Designing a minibinder against a Chryseobacterium YopX domain protein

The binder covers a stretch of β-sheet, the neighbouring loops and part of a helix on its target, a YopX protein domain-containing protein from Chryseobacterium. It has 68 residues and meets this surface with two helices and a trailing loop. All structures and binding outcomes here are computed predictions, not measurements.

Target sequence: MGLKQPYKIRVSFDDIGHGETAAEEFFYNNEHFNGYLVFDYHPNGTIMYEEEIRNGVVMGWVNEYYDNGIMKREKICVYSIQNSIMFRTFDEDGKETDFGLLISPETYEQYLSEYHLLD

Starting binder: MTPEEKRRAKAAEATQRMLDAVEAIYIEVHDAWRDGILDDDEYKALLRLLRKLVPAIEAVMFRNVPKP

The predicted pose of the binder on its target:
Amino acid sequence: MGLKQPYKIRVSFDDIGHGETAAEEFFYNNEHFNGYLVFDYHPNGTIMYEEEIRNGVVMGWVNEYYDNGIMKREKICVYSIQNSIMFRTFDEDGKETDFGLLISPETYEQYLSEYHLLD
Amino acid sequence: MTPEEKRRAKAAEATQRMLDAVEAIYIEVHDAWRDGILDDDEYKALLRLLRKLVPAIEAVMFRNVPKP
């Protein structure tokens, strides 16, 4: 078991609607999307890369997986994909290999609570 | 600042500039699609390529983040 990420539905990038007024705005069933947007799959069909979308924009967890389904890397971003606040990497056996905060620990803990980033 | 700390700061700055450049390209690609210059398939293909750049750049940045 990796991190305590919230449960959310998944939608493939090929099925997502795209906003005309802002880059990187996502819609599903004519509403701003809430869930994980799967951008890519491994050749064996398992998820390779996904991003959490809240109210149509990247916000929350961004996950990369090995082709055996084990987490390779997880990070948290707020407001945009390039604004990462935390990352964690794993080897193919699920053992953590690295961890870092890109903001102060105090601000990180505030964001976890304020934005409900853990289950 | 130690030499190690200087090297990490330079790497963080360089990788942040790369991520900012990716965002700028995203905006241009979206605007081109909105204006009809790109069709849906071209738009999706470019977005996928740009999204793959993000974790690759971040791998360099993250290995240089000071650890707690």

Each design is made from the working design, the best so far, and compared with it.

1. What does H30Y, in the binder's first helix, do? Result: The design ranks about the same and is not kept. His30 hydrogen-bonds to the target's loop backbone at Gly19 and Ala22, while tyrosine does so at Glu20, Thr21 and Ala22. One polar ring seems to stand in for the other.

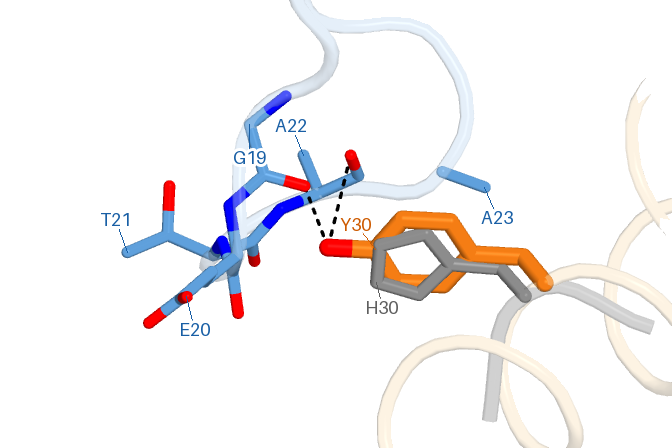
H30Y is shown with the old side chain gray, the new one orange and target residues Gly19 to Ala23 blue. Here and below, any dashes link polar atoms that lie close in one sampled model; the text goes by what most predictions agree on, which may be fewer bonds.

2. How do I27Y, H30L, R51N and K67M fare together? Result: They rank worse and are dropped. The binder cannot be placed reliably, so its new contacts are unknown. Possible causes include removing His30's hydrogen bonds, Arg51's salt bridges to target Glu24 and Glu51, and Lys67's bridge to target Asp98.

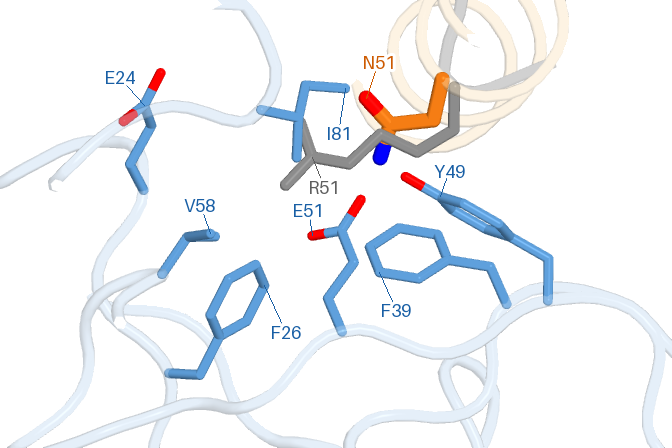
R51N is shown with target Glu24, Phe39, Tyr49, Glu51 and Ile81.

3. What follows from E23R, a charge reversal in the first helix? Result: The design is predicted to bind better, and E23R is carried forward. Binder Glu23 sits near the like charge of target Glu24. Arginine only grazes target Ser80 and Gln82, so relief of repulsion is a likelier cause than any direct bond. Binder Arg48 also gains a salt bridge to target Asp40.

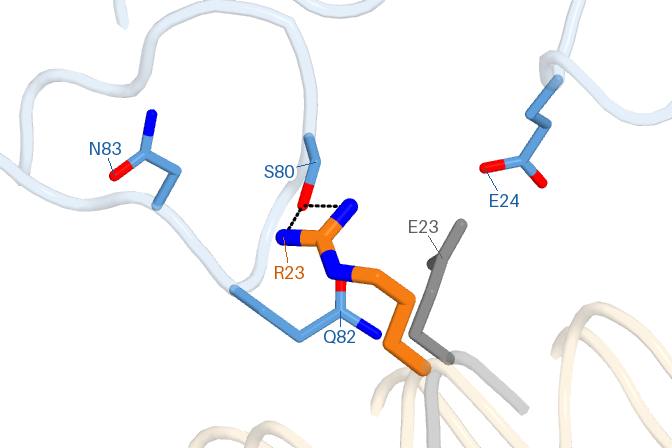
E23R is shown with target Glu24, Ser80 and Gln82.

4. What happens with R23N, H30K, Y43N and K67Q? Result: The predicted loss is large, and the working design stands. No dependable bound structure emerges. The substitutions remove the rings resting on target His18, Thr21 and Ala22, the charge paired with target Asp98, and the newly added arginine, but their effects cannot be separated.

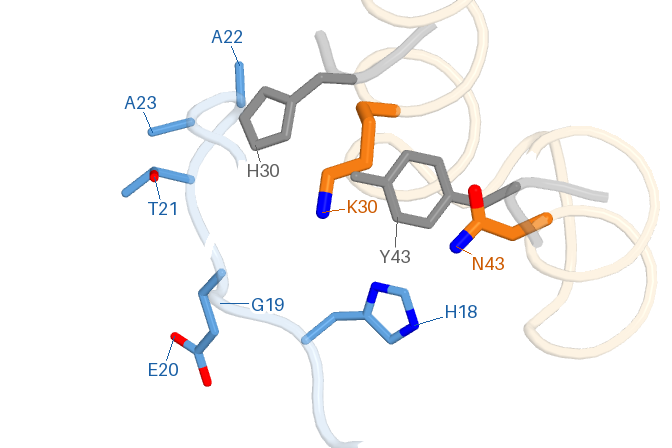
H30K and Y43N are shown with target residues His18 to Ala23.

5. Does K52N, in the second helix, change the ranking? Result: It ranks worse, so Lys52 stays. The lysine only brushes target Asp40, and asparagine makes no lasting contact. So light a touch explains little, although positive charge near the aspartate may help at a distance.

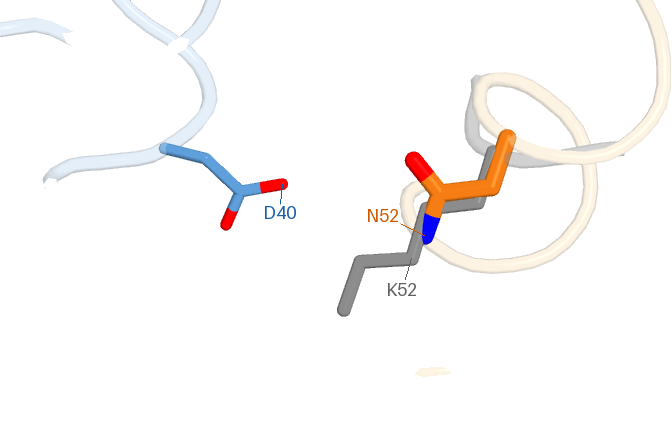
K52N is shown with target Asp40.

6. How does H30Y fare now that the binder carries Arg23? Result: This time it is predicted to bind worse and is set aside. Tyrosine extends histidine's backbone hydrogen bonding to span target Gly19 to Ala22. Elsewhere, however, binder Arg51 loses packing against target Tyr49 and Glu51, as does binder Glu58 against target Lys75. A closer fit at the loop may come at the sheet's expense.

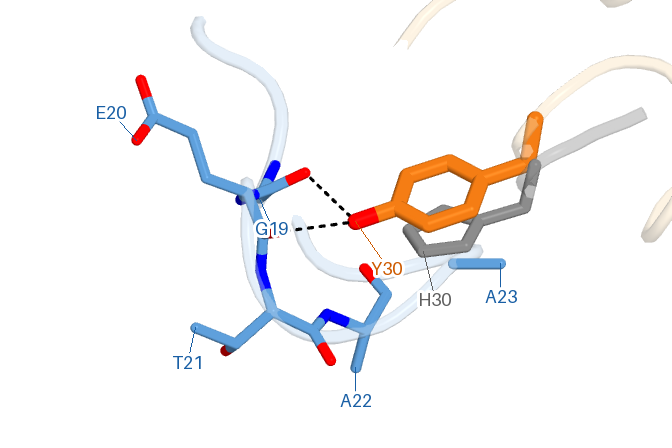
H30Y is shown beside target residues Gly19 to Ala23.

7. What is the effect of V22L, R48D, R51T and A59E? Result: The design ranks far worse and is discarded. Binder Arg48 forms salt bridges with target Asp14 and Asp40, whereas aspartate puts a like charge beside Asp40. Binder Thr51 still touches target Phe39 and Tyr49 but lacks arginine's salt bridges, and the whole binder shifts. Its Leu22 and Glu59 make little contact, so the lost charge pairing is the likeliest cause.

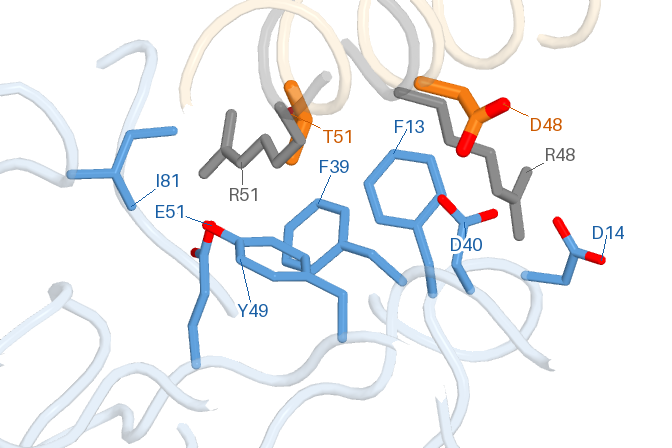
R51T and R48D are shown with target Asp14, Phe39, Asp40, Tyr49 and Glu51.

8. What does P55V do within the second helix? Result: It brings a predicted gain and joins the working design. Proline scarcely reaches target Arg73, while valine rests against target Tyr49. This nonpolar contact may help, as may restoring the backbone amide hydrogen that proline cannot offer a helix.

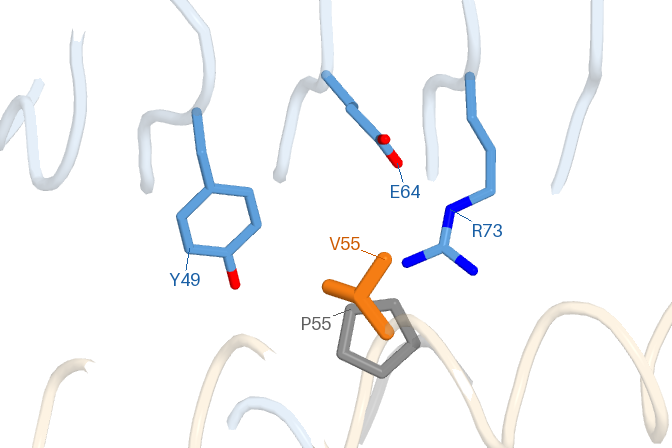
P55V is shown with target Tyr49, Glu64 and Arg73.

9. How does R48Y, on the same helix, compare? Result: The design is predicted to bind far worse, and Arg48 is retained. Tyrosine lies against target Phe39 and hydrogen-bonds to Asp40. It gives up arginine's salt bridges to target Asp14 and Asp40, its packing on Phe13 and its bond to the Phe39 backbone. A neutral ring apparently cannot replace a long cation between these acids.

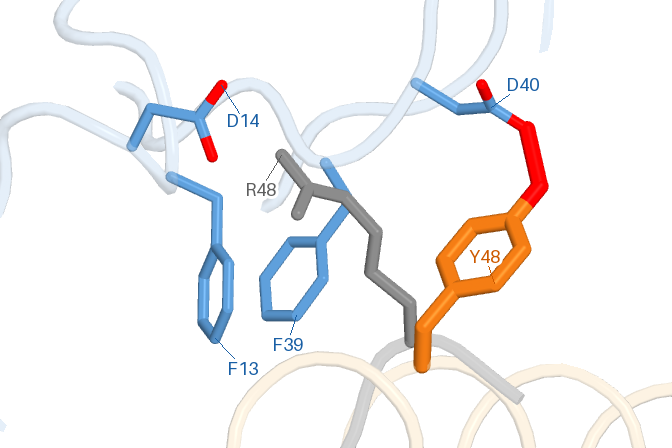
R48Y is shown with target Phe13, Asp14, Phe39 and Asp40.

10. What comes of combining Y26R, H30Y, Y43F and V54Q? Result: The combination ranks better, and all four are carried forward. Where binder Tyr26 only skims the surface, arginine forms a salt bridge with target Glu24 and bonds to the Ala22 backbone. Binder Tyr30 trades histidine's backbone bonds for a hydrogen bond to that same glutamate. Binder Gln54 replaces valine's packing on target Ile81 and Gln82 with hydrogen bonds, and binder Phe43 keeps the contact with target His18. Better polar matching is plausible, but no single substitution can take the credit.

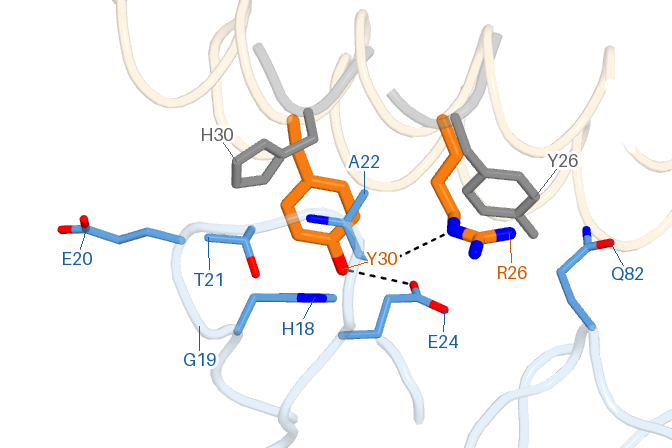
H30Y and Y26R are shown with target Glu20, Thr21, Ala22 and Glu24.

11. What happens when Y30F removes that tyrosine's hydroxyl? Result: Predicted binding is essentially unchanged, and Tyr30 stays. Phenylalanine loses the hydrogen bond to target Glu24 but still lies against target Glu20 and Ala22, while binder Trp33 gains loop contacts. Ring packing appears to be enough here.

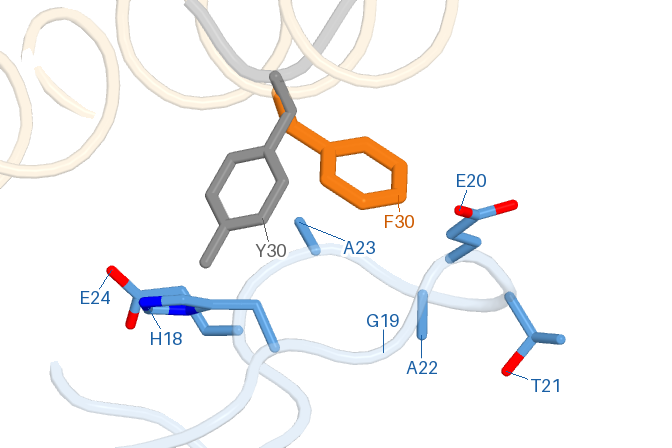
Y30F is shown with target residues His18 to Glu24.

12. Where do R26W, E58W, A59E and K67R leave the design? Result: It ranks far worse, so none is kept. The tryptophans pack against the target but forfeit salt bridges, from binder Arg26 to target Glu24 and from binder Glu58 to target Arg73 and Lys75. Binder Glu59 does pair with target Arg73, though close to the like charge of Glu64, and binder Arg67 preserves the bridge to target Asp98. Bulk seems a poor exchange for matched charges.

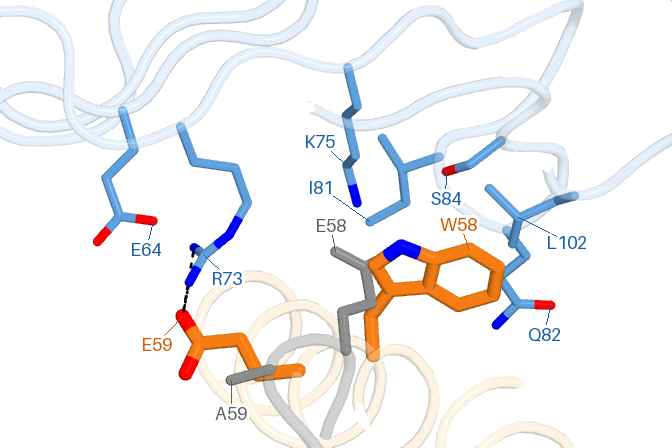
E58W and A59E are shown with target Glu64, Arg73, Lys75, Ser84 and Leu102.

13. What does K67N do in the binder's trailing loop? Result: The ranking holds about level, and the working design is unchanged. Asparagine gives up the salt bridge to target Asp98, only grazing it and Phe99. That bridge may matter little, or a new one between binder Lys52 and target Asp40 may compensate.

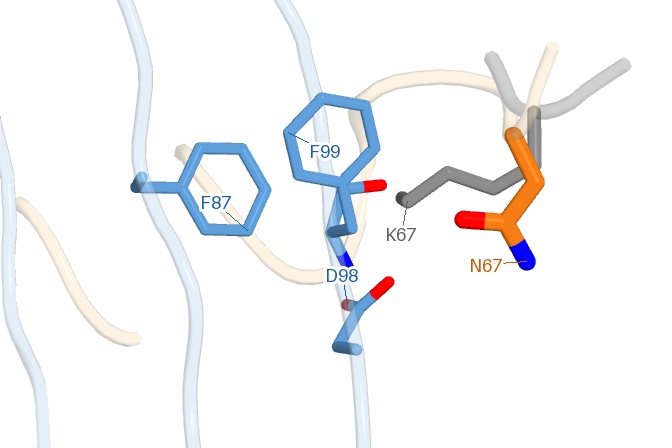
K67N is shown with target Phe87, Asp98 and Phe99.

14. How does the second helix take E58Q? Result: There is a predicted loss, so Glu58 remains. Glutamate forms salt bridges with target Arg73 and Lys75, while glutamine only hydrogen-bonds to Lys75. Because the side chains are nearly the same size, the missing charge is the probable cause.

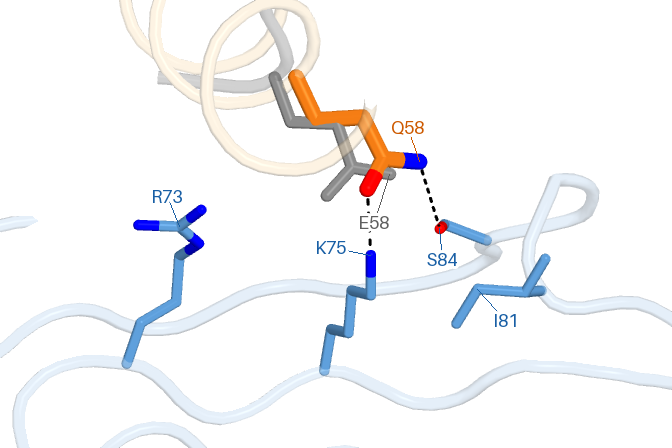
E58Q is shown with target Arg73, Lys75, Ile81 and Ser84.

15. What do L19Q, R26I, I27M and R51V do together? Result: The design is predicted to bind far worse and is dropped. Binder Ile26 hardly reaches target Glu24, and binder Val51 touches target Phe39 and Tyr49 without bridging Glu24 and Glu51. Binder Gln19 makes a backbone hydrogen bond with target Gln82, and binder Met27 meets target Ala23, but these apparently cannot offset losing both arginines.

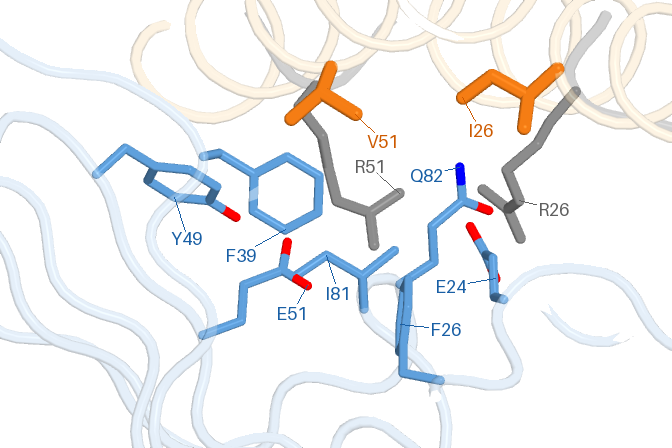
R51V and R26I are shown with target Glu24, Phe39, Tyr49 and Glu51.

16. What does R51L do alone? Result: It ranks worse, and Arg51 is kept. Leucine preserves the packing on target Phe39 and Tyr49 but loses contact with Ile81 and the salt bridges to Glu24 and Glu51. This site seems to favor both arginine's long hydrocarbon stem and its charged tip.

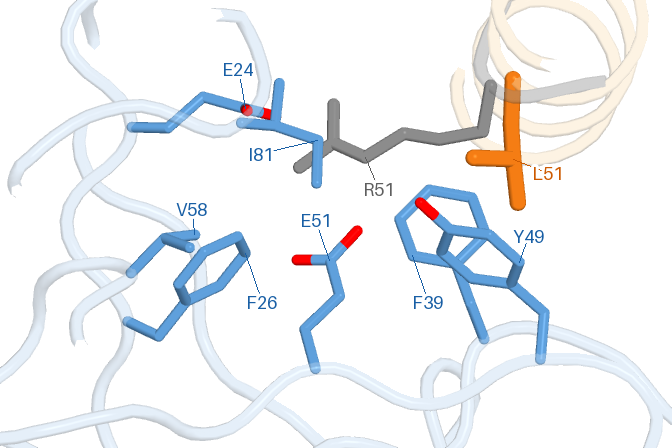
R51L is shown with target Glu24, Phe39, Tyr49, Glu51 and Ile81.

The best overall is design 10, which carries E23R, Y26R, H30Y, Y43F, V54Q and P55V. It ranks far better than the starting binder, and its interface is predicted with confidence.

Final binder: MTPEEKRRAKAAEATQRMLDAVRAIRIEVYDAWRDGILDDDEFKALLRLLRKLQVAIEAVMFRNVPKP

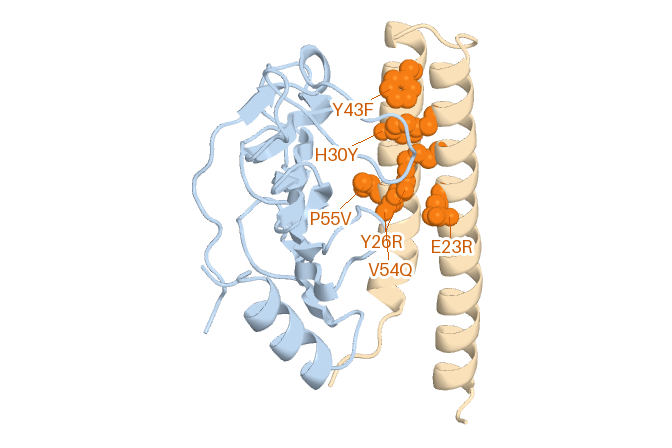
The final complex is shown with the target pale blue, the binder pale orange and the side chains that differ from the start as orange spheres.

The predictions favor a binder that matches the target's charges patch by patch. Single substitutions support three anchors on the second helix: Arg48 against target Asp14 and Asp40, Arg51 against target Glu24 and Glu51, and Glu58 against target Arg73 and Lys75. They also favor lysine over asparagine at binder position 52, arginine over glutamate at 23, and valine over proline at 55, beside target Tyr49.

Binder Arg26 and Gln54 add polar contacts, though they are supported only as part of a group. Position 30 accepts either tyrosine or phenylalanine in the final setting, and position 67 tolerates asparagine. Binder Phe62 covers target Phe87 and Leu102, but its contribution is untested. The predictions argue against placing acids beside the target's acids, and against trading the second helix's salt bridges for neutral side chains, even ones that still pack or hydrogen-bond.